Engineer: The target is a plasmid-related protein from Halomonas: MKDTKLSLEESLLNKYGPLLTMPQLADLLHRSPDGLRIALQSRQPYTEEINKAKLKIGRRVYFRASQIAELLNSDRLCGDRG

The starting nanobody, numbered sequentially along its chain, is: QVKLQQSGGGLVQPGGSLRLSCAASESLSSFLLMGWYRQAPGNQRELVATIYIDGGTYYADSVKGRFTISRDNAKNTVYLQMNNLEPGDTAVYYCNLGRASYYGGLENYWGQGTQVTVSS

This is the structural model for those sequences.
Amino acid sequence: MKDTKLSLEESLLNKYGPLLTMPQLADLLHRSPDGLRIALQSRQPYTEEINKAKLKIGRRVYFRASQIAELLNSDRLCGDRG
Amino acid sequence: QVKLQQSGGGLVQPGGSLRLSCAASESLSSFLLMGWYRQAPGNQRELVATIYIDGGTYYADSVKGRFTISRDNAKNTVYLQMNNLEPGDTAVYYCNLGRASYYGGLENYWGQGTQVTVSS
């Protein structure tokens, strides 16, 4: 029997496609879009990893879904500085 | 309306190779991503490979090392080179190009589909 469960990567790519918008990424990380935008200006390890996935066209920002999924699998997107 | 014309599919034996082509009616520079999906009978459509406008690539685990996505900006064409084909690669293959919409999302354009059959 083949296992038909989707990996996190496959699930994200199926739900959002190969690119995420800022609102979609914010929703995935349980943050507001404005809050995420501000956080990504900081030089924290997790924000630097997210910014590596960024694709910017003019003022519009997108994120490569496969790279975000890889970071979620490594648990590197948790910005829980308390 | 962006139009995508696919070519290059067919029937091959296991271990064979095919190159799929997807010619766009507009410059590839207007798209943020270009990619290939496939759908076999009884399965959900799956993403096979993506090339982003900056040249970055993604490959599904099932095709890594065997498939290569590329583009020729002068010909407005995206390619999928498929080597060492297996029966499990049998599917209809669709090219997909996406660009930024006015409203902040993505507009996706799809080719007509190309059958690839790997069988002895």
């Amino acid at each position: 029997m083949k296992d038909t469960k989707l990996s996190l990567e496959e699930s994200l790519l199926n739900k959002y496609g190969p690119l995420l918008t800022m609102p979609q990424l914010a929703d995935l990380l349980h943050r507001s879009p404005d809050g995420l935008r501000i956080a990504l200006q900081s030089r924290q390890p997790y924000t630097e990893e997210i910014n590596k996935a960024k694709l910017k066209i003019g003022r519009r920002v997108y994120f490569r879904a496969s790279q975000i999924a890889e970071l979620l699998n490594s648990d590197r997107l948790c910005g829980d500085r308390g | 309306q962006v139009k995508l014309q696919q070519s290059g599919g067919g029937l091959v034996q296991p271990g064979g190779s095919l190159r799929l082509s997807c010619a766009a009616s507009e410059s590839l520079s207007s798209f943020l991503l270009m990619g290939w999906y496939r759908q076999a009978p009884g399965n959900q459509r799956e993403l096979v490979a993506t090339i982003y406008i900056d040249g970055g690539t993604y490959y599904a685990d099932s095709v890594k090392g065997r498939f290569t996505i590329s583009r020729d900006n002068a010909k407005n064409t995206v390619y999928l080179q498929m080597n060492n084909l297996e029966p499990g690669d049998t599917a209809v293959y669709y090219c997909n190009l996406g660009r930024a919409s006015y409203y902040g999302g993505l507009e996706n354009y799809w080719g007509q589909g190309t059958q690839v059959t790997v069988s002895s």

All structures and binding changes here are computed predictions, not measurements.

What does the binder's Leu32 to Glu do, together with Tyr102 to Gln?

Analyst: Predicted binding is weaker, and the start remains the parent. Leu32, in CDR1, rests against the target's Leu19, Ile57 and Tyr62, while Tyr102, in CDR3, makes a backbone hydrogen bond to target Arg60. The variant cannot be placed reliably. Glutamate probably suits that greasy patch poorly, though neither swap is isolated.

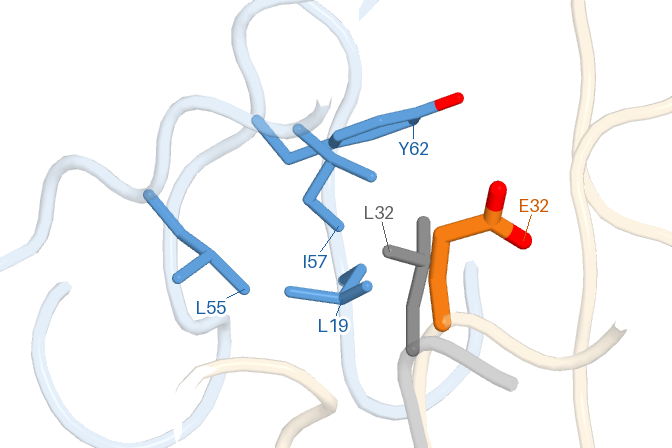
Leu32 to Glu beside target Leu19, Ile57 and Tyr62, with the old side chain gray, the new one orange and target residues blue. Dashes in these pictures mark polar contacts in a single prediction; only those that persist from model to model count as bonds in the text.

Engineer: And Tyr52 to Phe, in CDR2?

Analyst: It is predicted to boost binding and becomes the parent. The ring still meets the target's Pro18, Leu19 and Arg64, giving up a hydrogen bond to Pro18's backbone. Perhaps that bond does not repay the cost of burying a hydroxyl. Elsewhere, binder Tyr58 gains a hydrogen bond to target Glu9, and binder Ala100 leaves target Tyr62.

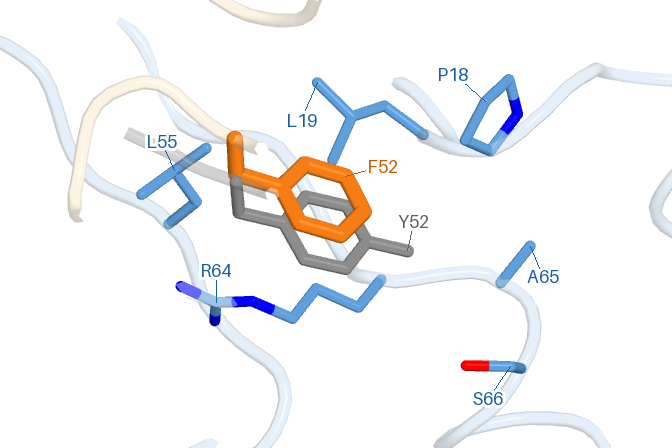
Tyr52 to Phe near target Pro18, Leu19 and Arg64.

Engineer: What about Gly98 to Ile, in CDR3?

Analyst: That is a large predicted loss. The glycine has no consistent target contact, and the variant has no dependable placement, so contacts don't explain it. A branched side chain may lack room in this parent.

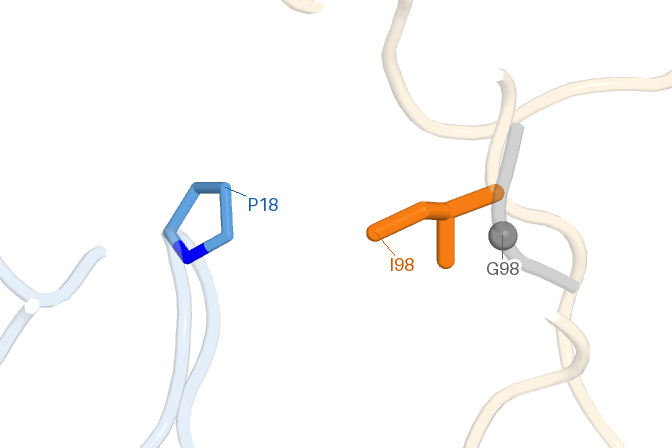
Gly98 to Ile beside target Pro18.

Engineer: Leu32 to Ile, with Ala100 to Asp?

Analyst: The pair is computed to be favorable and carries forward. Ile32 keeps leucine's hydrophobic contacts. In CDR3, Ala100 simply leans on target Arg60, whereas Asp100 adds a salt bridge to it, plus packing and a hydrogen bond with target Tyr62. Those additions plausibly help, but the swaps share the credit.

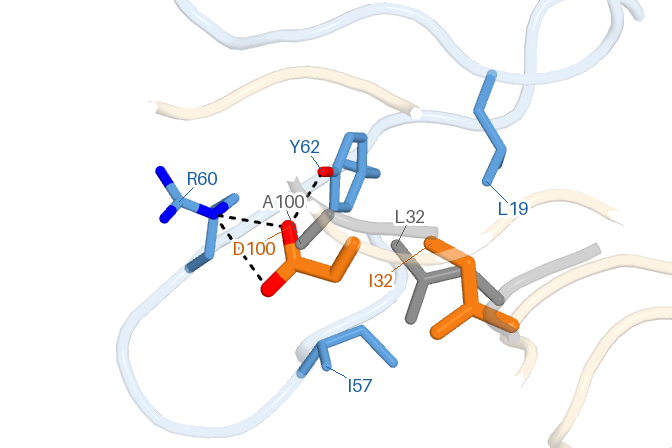
Leu32 to Ile and Ala100 to Asp among target Leu19, Ile57, Arg60 and Tyr62.

Engineer: How does Phe52 to Tyr fare alongside Ser101 to Asp?

Analyst: The predicted effect is negative. Tyrosine regains its bond to target Pro18 but lacks phenylalanine's contact with target Leu55. Asp101 drops serine's backbone hydrogen bond to target Arg60, and binder Asp100 stops packing against target Tyr62. Either swap could contribute.

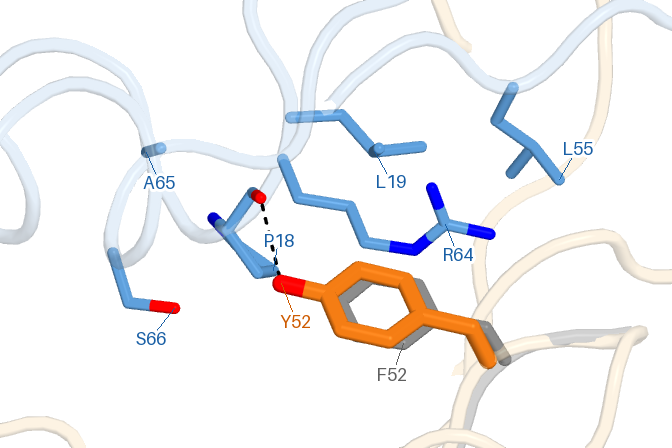
Phe52 to Tyr near target Pro18, Leu19, Leu55 and Arg64.

Engineer: Take Leu33 to Ala, Phe52 to Trp, Tyr58 to Ile and Ser101 to Tyr together.

Analyst: Predicted binding is much weaker, with no trustworthy arrangement of the complex. In the parent, CDR1's Leu33 joins Phe52 over target Pro18 and Leu19, while CDR2's Tyr58 lies against target Glu9, Leu13 and Ser66. Reshaping all these side chains may spoil the fit, but no single culprit emerges.

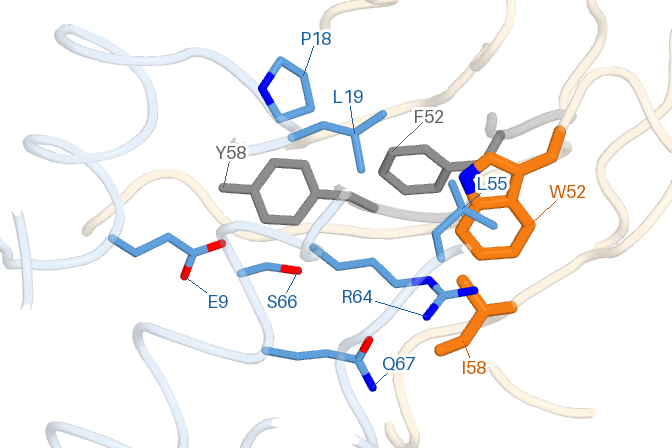
Phe52 to Trp and Tyr58 to Ile near target Glu9, Pro18, Leu19 and Ser66.

Engineer: What of Leu33 to Arg, Phe52 to Thr, Tyr58 to Pro and Gly104 to Glu?

Analyst: This set is computed to be strongly unfavorable, and its docking is uncertain. Gly104 only grazes target Arg60 in the parent. The other swaps put charge by a hydrophobic patch, remove aromatic rings and introduce a backbone-constraining proline, any of which could hurt.

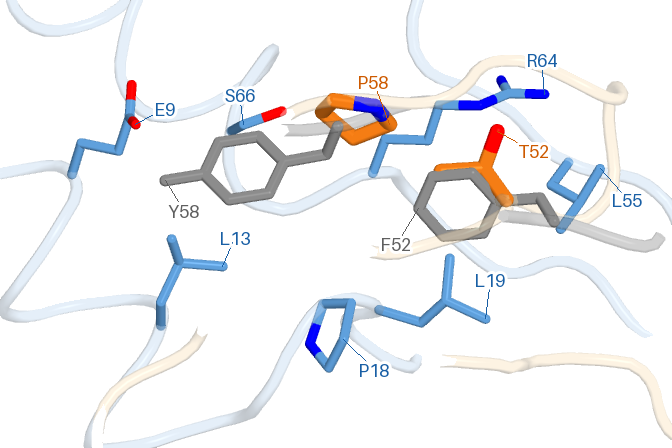
Phe52 to Thr and Tyr58 to Pro, overlaid on the parent's pose, near target Glu9, Leu13, Pro18 and Leu19.

Engineer: Leu33 to Gln, with Leu106 to Asp?

Analyst: They are predicted to diminish binding. Gln33 preserves the contacts with target Pro18 and Leu19. In CDR3, Leu106 covers target Leu19 and Tyr62, but aspartate merely brushes Tyr62. Binder Gly105 loses its backbone hydrogen bond to that tyrosine, although binder Ile53 picks up target Ile57. Lost hydrophobic cover is a plausible cause.

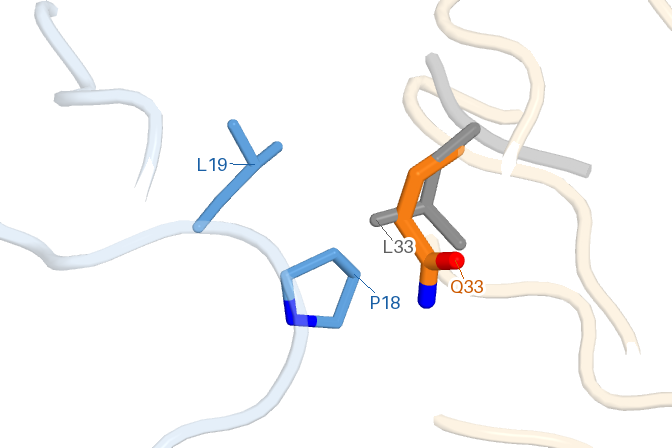
Leu33 to Gln beside target Pro18 and Leu19.

Engineer: What does Gly98 to Ile do on the current parent?

Analyst: The predicted loss is again large. As before, a glycine with no stable contact gives way to a variant that cannot be positioned with confidence. The swaps at binder positions 32 and 100 evidently do not accommodate it.

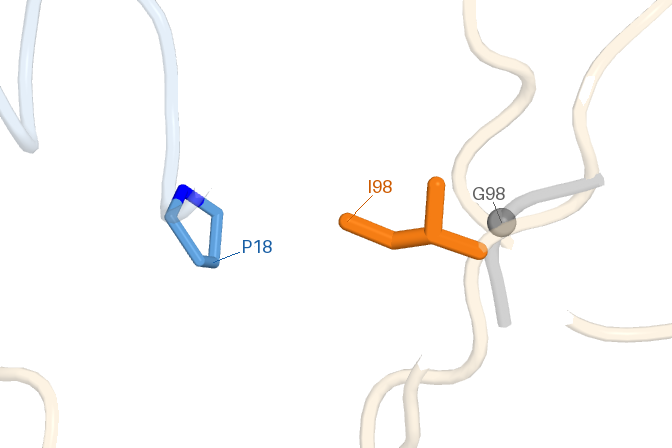
Gly98 to Ile next to target Pro18.

Engineer: And Leu33 to Ala, Gly56 to Thr, Gly98 to Ile and Tyr102 to Asp?

Analyst: Predicted binding is stronger, making this the parent. Ala33 withdraws from target Pro18 and only skims Leu19, while Ile98 now rests on Pro18. In CDR2, Thr56 reaches target Arg64, which glycine does not engage. Asp102 gives up the backbone bond to target Arg60, and binder Phe52 leaves target Leu55.

Since Ile98 alone is strongly unfavorable in the predictions, shrinking Leu33 may open the space it needs. That is an inference, as the other swaps could also matter.

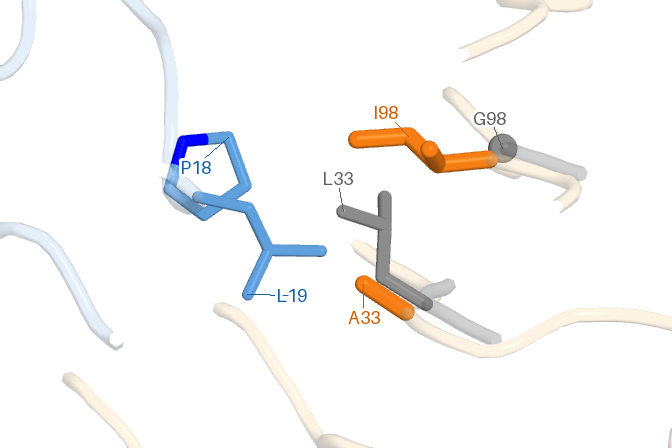
Leu33 to Ala and Gly98 to Ile beside target Pro18 and Leu19.

Engineer: How about Ile53 to Ala, Tyr58 to Arg, Ser101 to Gly and Gly104 to Tyr?

Analyst: The predicted effect is strongly negative. Ala53 loses isoleucine's packing with target Leu55. Arg58 abandons the target's Glu9 and Leu13, instead hydrogen bonding to Ser66, touching Gln67 and pairing with Glu70. Gly101 keeps the backbone bond to target Arg60, which Tyr104 hardly contacts, and binder Gly105 loses its bond to target Tyr62. The new salt bridge apparently cannot offset the losses.

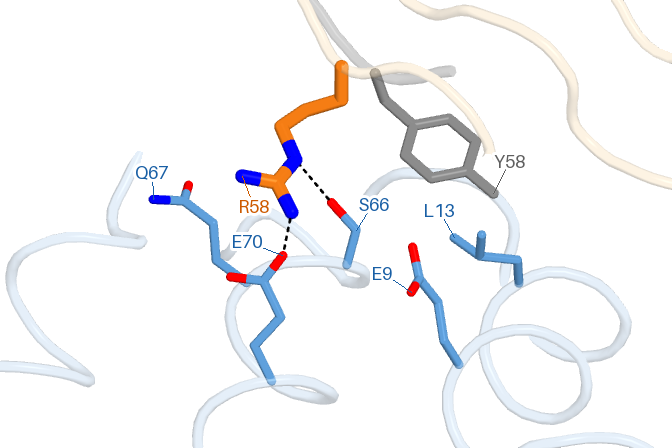
Tyr58 to Arg among target Glu9, Leu13, Ser66, Gln67 and Glu70.

Engineer: Tyr58 to Leu, with Leu106 to Asn?

Analyst: This round brings a large predicted loss. Leu58 retains only target Ser66, and Asn106 scarcely reaches target Leu19, Thr21 and Tyr62, where leucine sits snugly. Binder Leu47 also leaves target Leu13, and Gly105's backbone bond disappears. Tyrosine's reach and leucine's nonpolar surface may both matter.

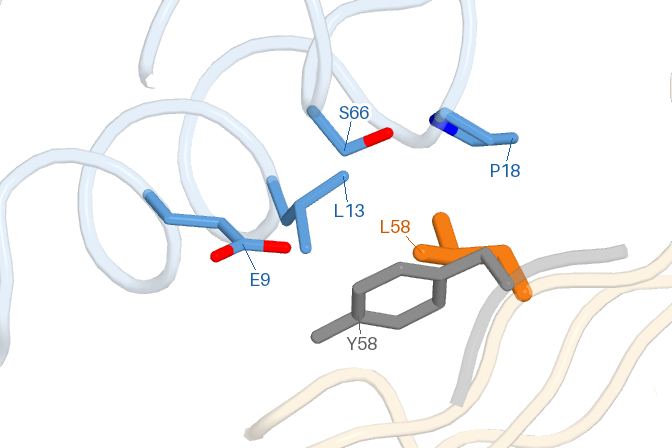
Tyr58 to Leu near target Glu9, Leu13, Pro18 and Ser66.

Engineer: What happens with Thr56 to Tyr?

Analyst: Predicted binding is about the same, so threonine stays. Tyrosine keeps the contact with target Arg64 and adds Gln67, suggesting there is room for a ring but little reward.

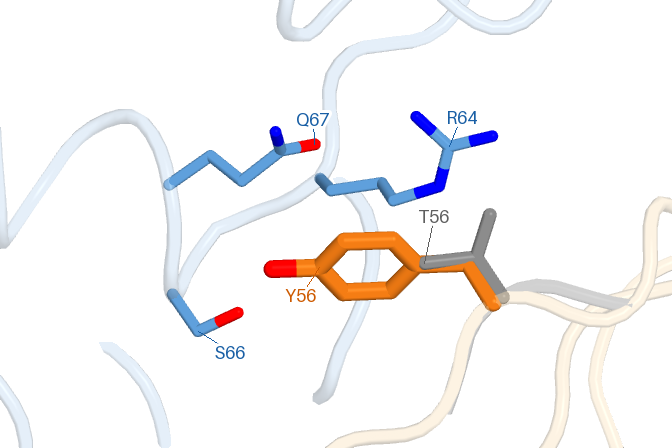
Thr56 to Tyr near target Arg64, Ser66 and Gln67.

Engineer: And Ser101 to Gln?

Analyst: It is computed to be neutral, and the parent stands. The hydrogen bond to target Arg60 survives, presumably because it uses the backbone. Binder Asp100 loses its packing with target Arg60 and hydrogen bond to target Tyr62, without evident cost.

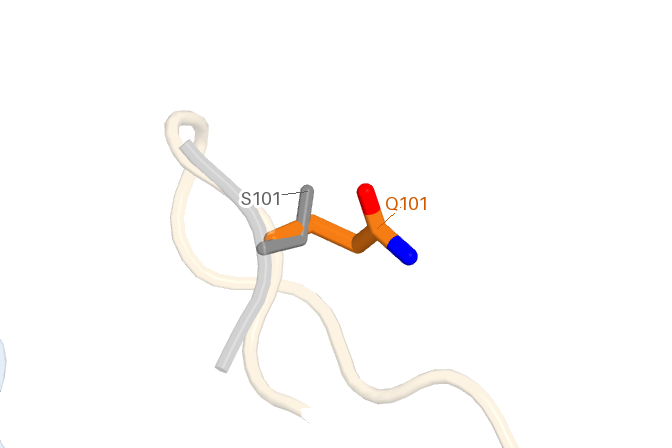
Ser101 to Gln, with no target residue close enough to draw.

Engineer: Consider Phe52 to Tyr, Thr56 to Val, Asp100 to Glu and Asp102 to Asn.

Analyst: Together they are computed to be unfavorable. Val56 and Glu100 keep their predecessors' contacts, and Asn102 loses a faint touch on target Arg60. Tyr52 restores its bond to target Pro18, while binder Gly105 loses its own to target Tyr62. This fits the earlier preference for phenylalanine without isolating it.

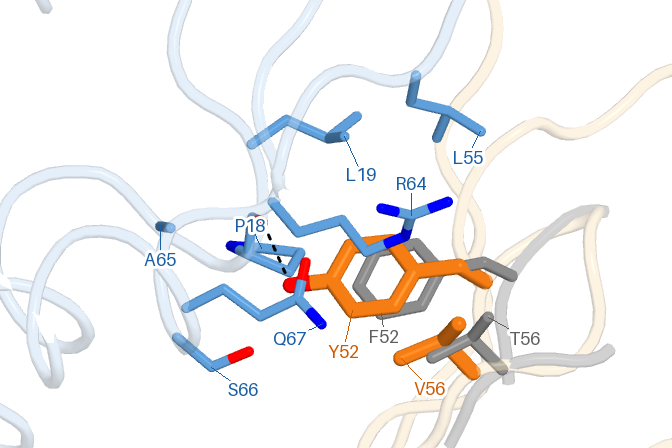
Phe52 to Tyr and Thr56 to Val near target Pro18, Leu19 and Arg64.

Engineer: Phe52 to Ala, with Asp100 to Leu?

Analyst: These are predicted to diminish binding sharply, leaving no credible binding geometry. Alanine removes the ring covering target Pro18 and Leu19, and leucine cannot reproduce aspartate's polar bonds to target Arg60 and Tyr62. Both may contribute.

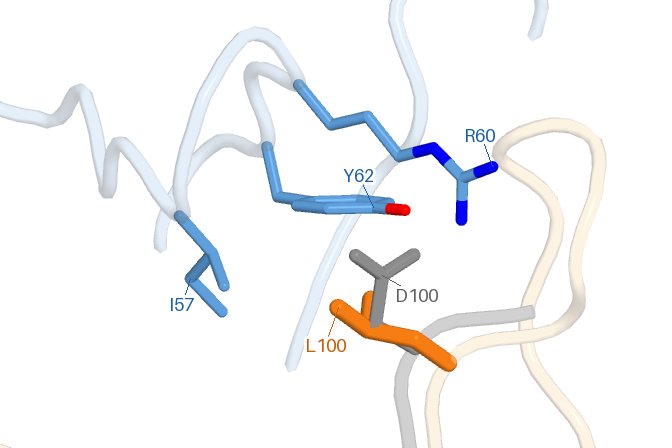
Asp100 to Leu beside target Ile57, Arg60 and Tyr62.

Engineer: What about Phe52 to Asp?

Analyst: Predicted binding is weaker. Aspartate forms a salt bridge with target Arg64 but surrenders the ring's packing. Binder Leu47 trades contact with target Pro18 for a backbone hydrogen bond to target Asn14, binder Ala33 settles against target Leu19, and binder Glu46 approaches the like-charged target Glu10. Nonpolar cover seems worth more here than charge pairing.

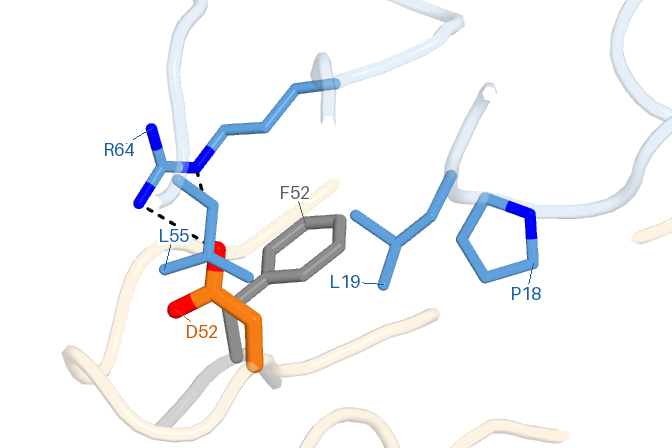
Phe52 to Asp near target Pro18, Leu19, Leu55 and Arg64.

Engineer: Which design is best overall?

Analyst: The parent from round ten, carrying Leu32 to Ile, Leu33 to Ala, Tyr52 to Phe, Gly56 to Thr, Gly98 to Ile, Ala100 to Asp and Tyr102 to Asp. Its predicted binding is far stronger than the start's, with moderate confidence in the modelled interface.

Its sequence is: QVKLQQSGGGLVQPGGSLRLSCAASESLSSFIAMGWYRQAPGNQRELVATIFIDGTTYYADSVKGRFTISRDNAKNTVYLQMNNLEPGDTAVYYCNLIRDSDYGGLENYWGQGTQVTVSS

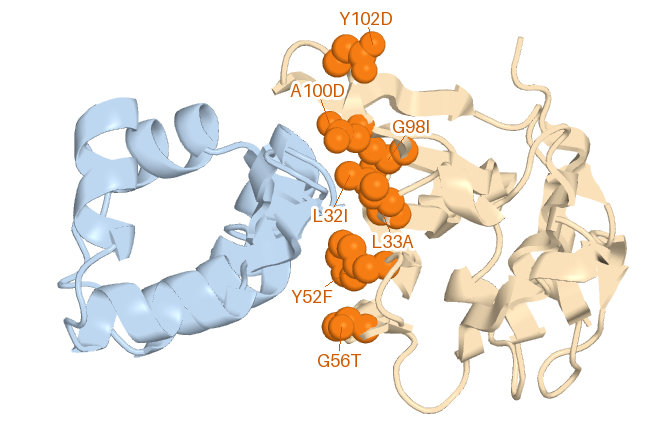
The final complex, with the target pale blue, the binder pale orange and side chains that differ from the start as orange spheres.

Engineer: So what does this target want from a binder?

Analyst: The predictions favor hydrophobic cover over the target's Pro18, Leu19, Leu55, Ile57 and Tyr62, supplied by binder Ile32, Phe52, Ile53, Ile98 and Leu106, with framework Leu47 spanning target Leu13 and Pro18. The clearest preference is at binder position 52, where phenylalanine beats both tyrosine and aspartate in single swaps.

Around that core, the favored design pairs binder Asp54 with target Arg64 and binder Asp100 with target Arg60. It keeps Tyr58 against target Glu9 and Leu13, and backbone hydrogen bonds from Ser101 and Gly105 to target Arg60 and Tyr62. Binder positions 56 and 101 tolerate some variation.

The predictions discourage trading hydrophobic packing for charged or polar groups, or replacing Tyr58, though much of that evidence comes from combined swaps. They also argue for choosing binder positions 33 and 98 together: avoid Ile98 with Leu33, since it appears in a favorable design only alongside the smaller Ala33.